Nanobody variants against a DUF503 domain-containing protein

The target was a DUF503 domain-containing protein from Gammaproteobacteria, possibly a single domain of it: MQIVVLTLTFSLPGCRSLKEKRQRIGGIHERYGRNPAVAVCESGDRERLDASEWTFVVVGNSSQELDSLCSEIEDRIQRTVEARVTDVVRERL

The starting nanobody, numbered sequentially rather than by an antibody scheme, was: QLQLVESGGGLVQAGGSMRLSCAASRNIEFFYVGWHRQAPGKQRELVAKIFLQFATYADSVKGRFTISRDNTKNTVYLQMNSLKVEDTAVYYCAAKESGSSEYYWGQGTQVTVSS

Predicted complex (target, then binder):
């Protein structure tokens, strides 16, 4: 079993309330919280309106599988979340 | 700034158990925290590492050692069971915040396993 920690940093320009923030980025947990290979949570900037940090713990059987899963998460998030990804960090546990 | 203080080391008979603690000066919920050890004349080696509830172990300690954490106390533990003379070393706690390159180290605690 191999484990990668994927951290995404977001900018939410023009976000006016925590309620709006949850509408724009809260769906990340719903989308990935049911995947048995992924654990996910908002890990930073939870009380900031214009920024957020989200962490994904991704498990797999090989480095190639983990790289594919991380790339898939990154690509889907960039296409679907109403926020700009400003940083991506992958770290092997 | 993060300070780490190890405690719980000492002398123990082979086959025995011991629990090490690493107390952090502030919240470490989203830190990688690991235990490393260095025996005399040997290189320092990673023993166990934890992030959130996920842990990994060196092969030499799997099934005998357990890393755990209590975020309400900003503390990470290493439970060491079935200790062997080969486990004798200075044990160091190390931590790094997720997304950062800076590591913090404790001063170490001596573990001595007698036969």
């Amino acid at each position: 079993m191999q484990i990668v920690v994927l951290t995404l940093t977001f900018s939410l320009p023009g976000c006016r309330s925590l309620k709006e923030k949850r509408q724009r980025i809260g769906g990340i947990h719903e989308r990935y919280g049911r995947n048995p290979a992924v654990a996910v949570c908002e890990s930073g900037d939870r009380e900031r309106l214009d920024a957020s940090e989200w962490t994904f713990v991704v498990v797999g059987n090989s480095s190639q599988e983990l790289d594919s899963l991380c790339s898939e998460i990154e690509d889907r998030i960039q296409r679907t979340v109403e926020a700009r990804v400003t940083d991506v960090v992958r770290e092997r546990l | 700034q993060l300070q780490l203080v190890e405690s719980g080391g000492g002398l123990v008979q082979a086959g025995g158990s011991m629990r090490l603690s690493c107390a952090a000066s502030r919240n470490i919920e989203f830190f990688y925290v690991g235990w490393h050890r260095q025996a005399p004349g040997k290189q320092r080696e990673l023993v166990a590492k934890i992030f959130l509830q996920f842990a990994t172990y060196a092969d030499s300690v799997k099934g005998r050692f357990t890393i755990s954490r209590d975020n309400t106390k900003n503390t990470v533990y290493l439970q060491m069971n079935s200790l062997k003379v080969e486990d004798t070393a200075v044990y160091y706690c190390a931590a790094k915040e997720s997304g950062s390159s800076e590591y913090y180290w404790g001063q170490g605690t001596q573990v001595t396993v007698s036969s």

All structures and changes in binding were predicted by a computational model, and none was measured.

Trial 1 changed Phe30 to Gly in the binder's CDR1, and by the model the variant was far less likely to bind than the starting design. The phenyl ring had rested against Cys41 and Ser43 on a target strand, and without it the binder could not be placed reliably. Glycine removes the side chain and loosens the backbone, and either effect could have contributed. The starting design remained the current lead.

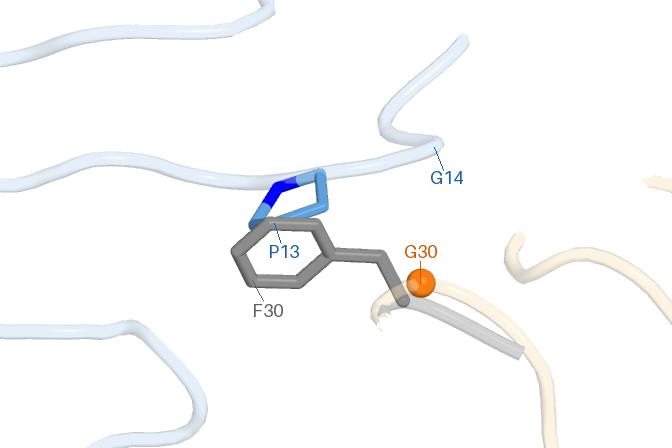
Phe30 to Gly, with the earlier binder overlaid on the new pose near target Pro13 and Gly14; the old side chain is gray, the new residue orange and the target residues blue. Dashes in these pictures mark polar contacts in a single prediction; the text counts only contacts that most of the models share.

In trial 2, mutating Ser98 to Glu in CDR3 made predicted binding much less likely. The serine had formed a hydrogen bond with target Thr7, whereas the variant had no dependable position on the target. Glutamate is longer and negatively charged, and it may have been repelled by the target's nearby Glu53 and Glu91.

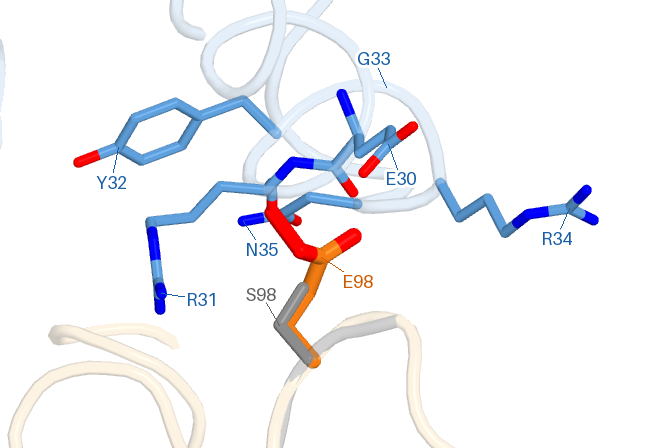
Ser98 to Glu, with the earlier binder overlaid on the new pose beside target residues Glu30 through Asn35.

Trial 3 took Leu52 to Gln in CDR2, and the model judged the result far less likely to bind than the current lead. The leucine had only grazed target Val57, yet its replacement left the binding geometry uncertain. So slight a contact did not explain so large a loss, although a polar amide may be poorly suited to this mostly nonpolar patch.

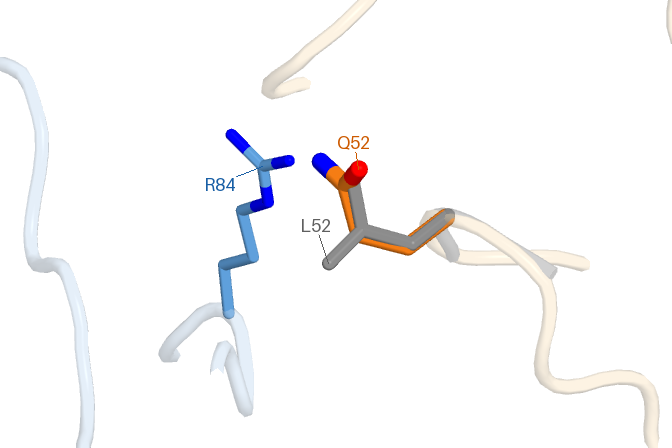
Leu52 to Gln, with the earlier binder superimposed on the new pose and target Arg84 drawn.

Trial 4, Lys96 to Glu in CDR3, sharply lowered the modelled likelihood of binding. The lysine had made a salt bridge with target Glu91, and no trustworthy complex was predicted after the mutation. Reversing the charge probably turned an attraction into a repulsion between carboxylates.

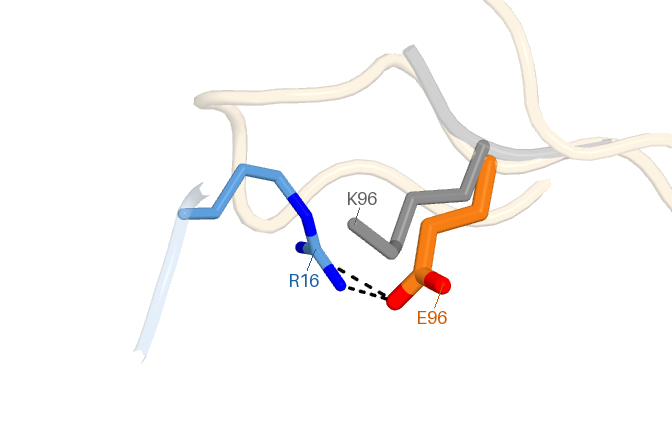
Lys96 to Glu, with the earlier binder superimposed on the new pose and target Arg16 drawn.

Trial 5 combined Phe54 to Val in CDR2 with Lys96 to His in CDR3, and the pair was much less likely to bind according to the model. In the current lead, Phe54 lay against target Ala39 and Val57 while Lys96 paired with target Glu91. The variant's contacts could not be assigned with confidence. Valine has less reach than phenylalanine, and histidine is mostly uncharged at neutral pH, but this trial did not separate their effects.

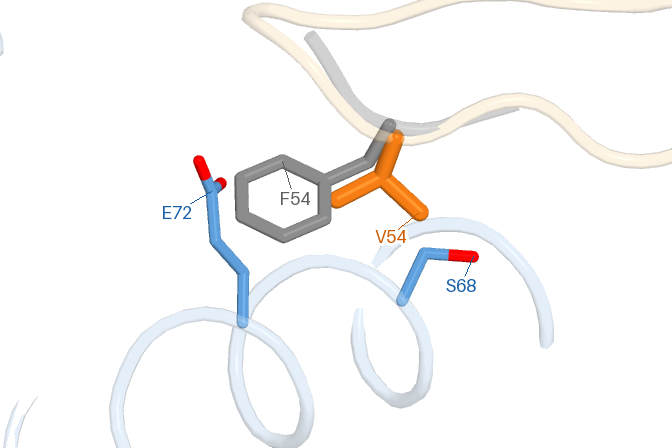
Phe54 to Val, with the earlier binder overlaid on the new pose near target Ser68 and Glu72.

With Lys96 to Arg in trial 6, the model rated binding less likely. Arginine kept the positive charge that had supported the salt bridge to target Glu91, but the binder's placement still became uncertain. The loss was smaller than with glutamate. This suggested that charge was only part of the requirement, and that the broad guanidinium group fitted the site less well than lysine's amine.

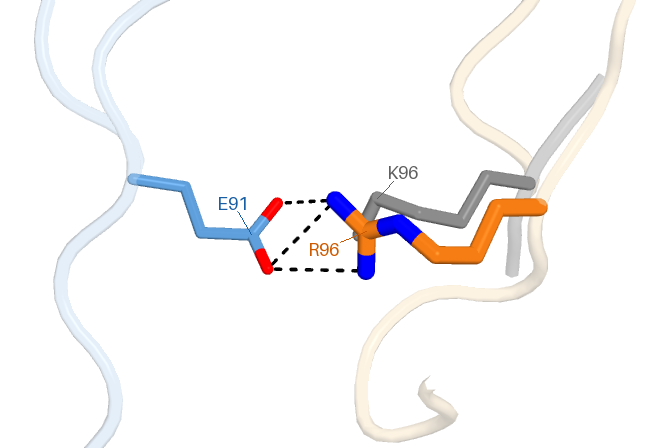
Lys96 to Arg, shown with target Glu91.

Trial 7 introduced Leu52 to Tyr and Phe54 to Trp, both in CDR2, and the predicted chance of binding fell steeply. Leu52 had brushed target Val57, and Phe54 had covered that residue and target Ala39. The model found no convincing arrangement for the variant. Enlarging two neighboring side chains may have crowded the patch, though neither mutation could be blamed individually.

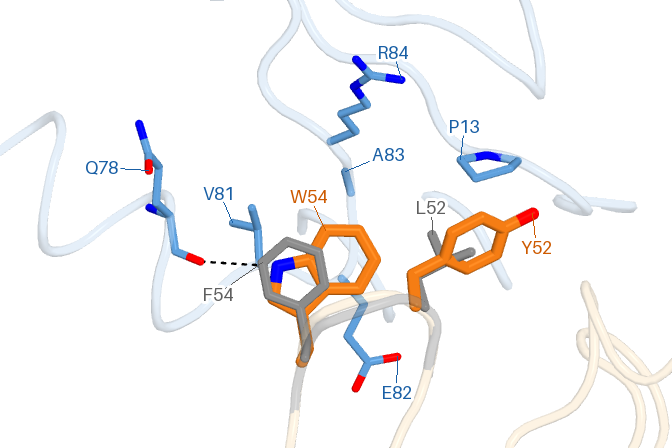
Leu52 to Tyr and Phe54 to Trp, with the earlier binder overlaid on the new pose near target Pro13, Gln78 and Val81 through Arg84.

Trial 8 changed Thr56 to Val in CDR2, and by the model the variant was more likely to bind. Both side chains sat against target Leu93. Valine has nearly the shape of threonine, with a methyl group in place of the hydroxyl, so it probably gave the leucine a better nonpolar partner without needing more room. This variant became the current lead, and Val56 was carried forward.

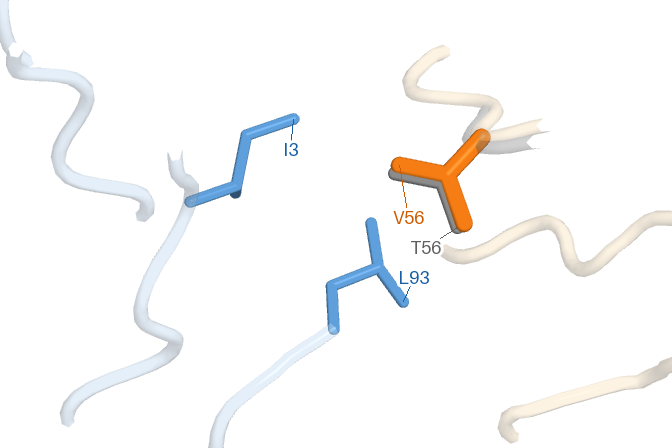
Thr56 to Val, shown with target Ile3 and Leu93.

In trial 9, Phe51 to Tyr and Leu52 to Trp in CDR2 left the modelled likelihood of binding about the same. Tyr51 kept the phenylalanine's contacts with target Val5, Thr55, Val57 and Leu93. Trp52 spread across target Ala39, Cys41, Thr55 and Val57, where leucine had scarcely reached Val57. Elsewhere, binder Phe54 gained a contact with target Val59, and binder Ser98 lost its hydrogen bond to target Thr7. Large rings could therefore be accommodated here, but the broader contact brought no net predicted benefit, and neither mutation was kept.

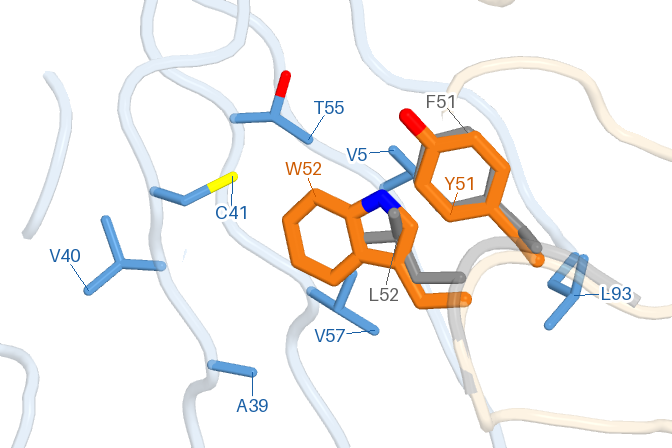
Phe51 to Tyr and Leu52 to Trp, shown with target Val5, Ala39, Val40, Cys41, Thr55, Val57 and Leu93.

Trial 10, Phe30 to Asn, gave a design that the model considered far less likely to bind than the current lead. The ring that had covered target Cys41 and Ser43 was gone, and the complex was no longer well defined. Asparagine does not free the backbone as glycine does, so the similar outcomes pointed to loss of the large nonpolar side chain as the shared cause.

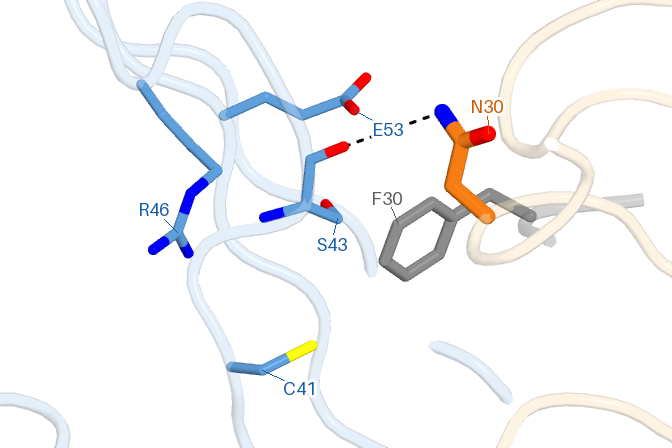
Phe30 to Asn, shown with target Cys41, Ser43, Arg46 and Glu53.

Trial 11 paired Phe54 to Ile in CDR2 with Ser100 to Arg in CDR3, and binding became much less likely in the model. In the current lead, Phe54 contacted target Ile3, Ala39 and Val57, while Ser100 only skimmed target Glu91. Arginine could in principle have paired with that glutamate, but the prediction was too uncertain to show new contacts. Val, Trp and Ile at position 54 had each accompanied a large loss, which suggested a preference for phenylalanine, although each came with a second mutation.

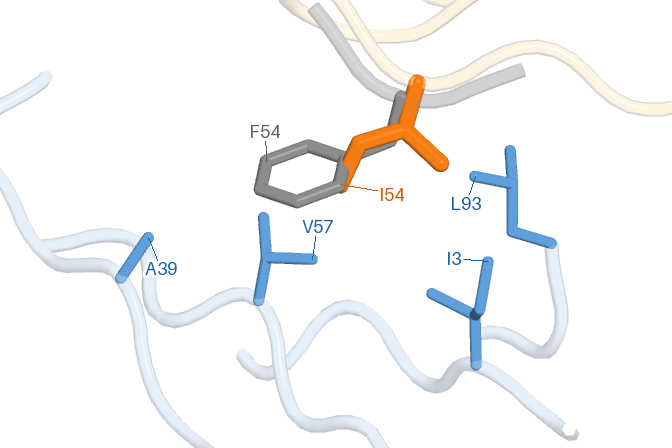
Phe54 to Ile, shown with target Ile3, Ala39, Val57 and Leu93.

Phe30 to Thr in CDR1 and Gly99 to His in CDR3, tested together in trial 12, greatly reduced the predicted likelihood of binding. Phe30 had leaned on target Cys41 and Ser43, and the Gly99 backbone had hydrogen-bonded to target Glu91. The variant could not be positioned with any certainty. Given the earlier mutations at position 30, removal of the ring may have been enough to cause the loss, so the effect of His99 remained unknown.

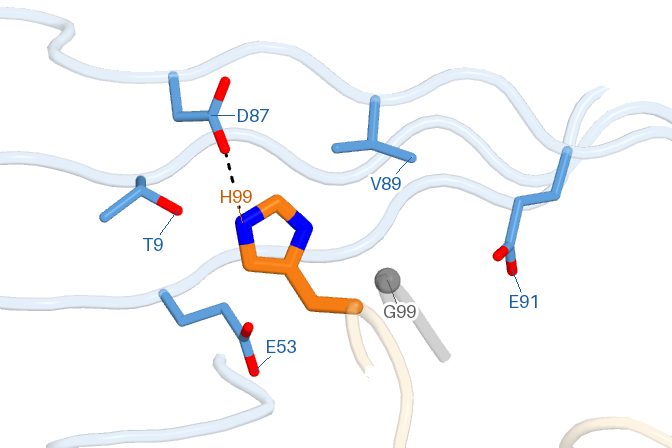
Gly99 to His, shown with target Thr9, Glu53, Asp87, Val89 and Glu91.

Trial 13 changed Tyr32 to Phe in CDR1 and Gly99 to Pro in CDR3, and the model found the variant less likely to bind. Phe32 still lay against target Val5, Glu91 and Leu93, but lacked the tyrosine's hydrogen bond to Glu91. Pro99, which has no backbone amide hydrogen to donate, contacted target Val89 and Glu91 in place of the glycine's hydrogen bond. Binder Lys49 gained a salt bridge with target Glu91, while binder Ser98 lost its bond to target Thr7. The missing hydrogen bonds or a stiffer CDR3 may have outweighed the gains, but the cost could not be assigned to either mutation.

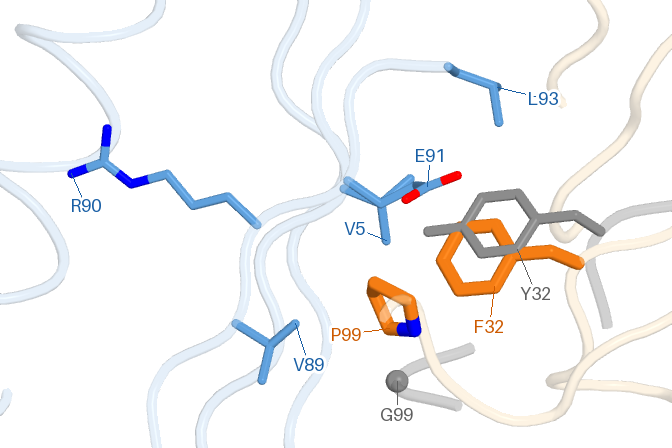
Tyr32 to Phe and Gly99 to Pro, shown with target Val5, Val89, Arg90, Glu91 and Leu93.

In trial 14, the binder carried Tyr32 to Asn and Ser98 to Arg, and it was predicted to be less likely to bind than the current lead. Asn32 made only a glancing contact with target Leu93, giving up the tyrosine's broad packing and its hydrogen bond to target Glu91. Arg98 formed a salt bridge with target Glu53 instead of the serine's hydrogen bond to target Thr7. One reading was that the new charge pair did not repay the lost packing, though the arginine may have carried a cost of its own.

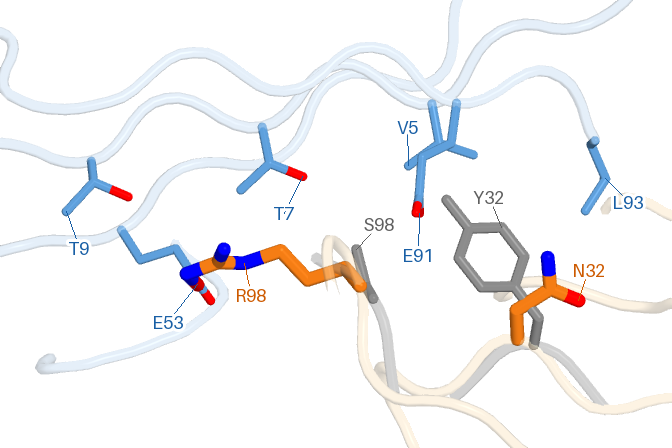
Tyr32 to Asn and Ser98 to Arg, shown with target Val5, Thr7, Thr9, Glu53, Glu91 and Leu93.

Trial 15 combined Tyr32 to Leu in CDR1 with Leu52 to Met in CDR2, and the modelled likelihood of binding rose. Leu32 stayed against target Glu91 and Leu93, without the tyrosine's hydrogen bond or its contact with target Val5. Met52 reached target Cys41, whereas leucine had only brushed target Val57. The gain came even though binder Ser98 lost its hydrogen bond to target Thr7 and binder Glu97 lay close to the like-charged target Glu53. A better nonpolar fit may have outweighed these costs, but neither mutation was tested alone. Both were carried forward with Val56 in the current lead.

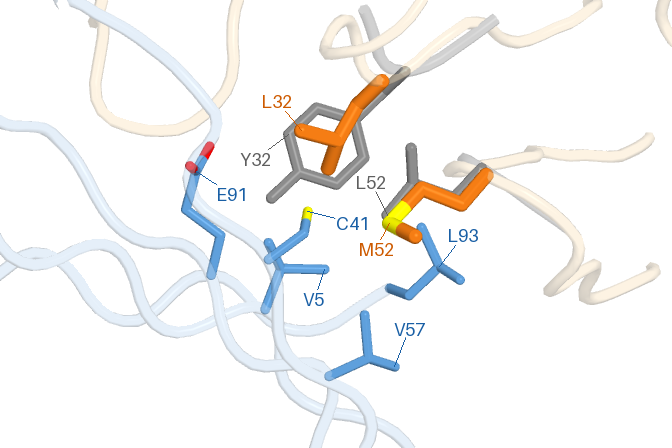
Tyr32 to Leu and Leu52 to Met, shown with target Val5, Cys41, Val57, Glu91 and Leu93.

Trial 16, Ser98 to Ile, produced a design that the model judged more likely to bind. In the current lead, the serine had been making only faint contacts with target Val5, Thr7, Glu53, Thr55 and Glu91. Isoleucine settled against Val5 and Glu91, and the close approach of binder Glu97 to target Glu53 disappeared. The uncharged, branched side chain probably filled space that serine had left open, and relief of the charge repulsion may also have helped. This variant became the current lead.

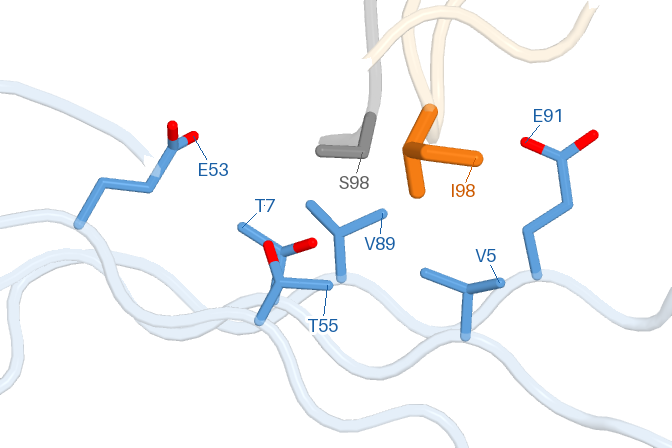
Ser98 to Ile, shown with target Val5, Thr7, Glu53, Thr55, Val89 and Glu91.

In trial 17, Lys96 to His left the design about as likely to bind, by the model. The salt bridge with target Glu91 gave way to a hydrogen bond and close packing with the same residue, which suggested that a well-fitting hydrogen-bond partner could stand in for the charge. The result also made Phe54 to Val the likelier cause of the loss in trial 5, although the surrounding sequence had changed since then. Lys96 was retained.

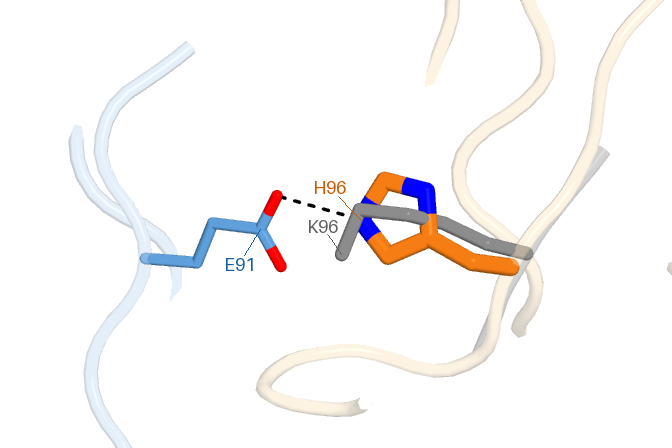
Lys96 to His, shown with target Glu91.

The best design overall came from trial 16 and carried Tyr32 to Leu, Leu52 to Met, Thr56 to Val and Ser98 to Ile. By the model, it was far more likely to bind than the starting design, and its interface was predicted with confidence.

Its sequence was: QLQLVESGGGLVQAGGSMRLSCAASRNIEFFLVGWHRQAPGKQRELVAKIFMQFAVYADSVKGRFTISRDNTKNTVYLQMNSLKVEDTAVYYCAAKEIGSSEYYWGQGTQVTVSS

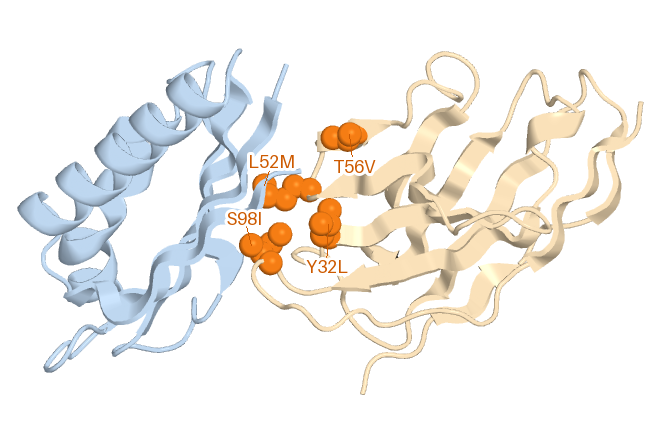
The whole final complex, with the target in pale blue, the binder in pale orange and the side chains that differ from the starting design as orange spheres.

Taken together, the predictions favored a binder that covered the target's strands with nonpolar side chains. Aromatic rings carried much of this surface: binder Phe30 on target Cys41 and Ser43, binder Phe51 on target Val5, Thr55 and Val57, and binder Phe54 on target Ile3, Ala39 and Val57. The case for keeping phenylalanine was most direct at position 30 and rested on paired mutations at 54, while tyrosine was tolerated at 51 alongside Trp52. Around these rings, the model preferred binder Val56 against target Leu93 and binder Ile98 against target Val5 and Glu91. It also favored binder Leu32 and Met52 as a pair, on target Leu93 and Cys41 respectively. Binder Lys49 lay against target Leu93 as well, but was never varied.

The main polar preference was for partners to target Glu91, supplied by lysine or histidine at binder position 96 and by the backbone of binder Gly99. The hydrogen bonds from binder Tyr32 and Ser98 appeared dispensable. In the binder, the predictions argued against small or polar residues at 30, glutamine at 52, glutamate at 96 or 98, and arginine at 96. Less directly, they also argued against replacing Phe54 or Gly99.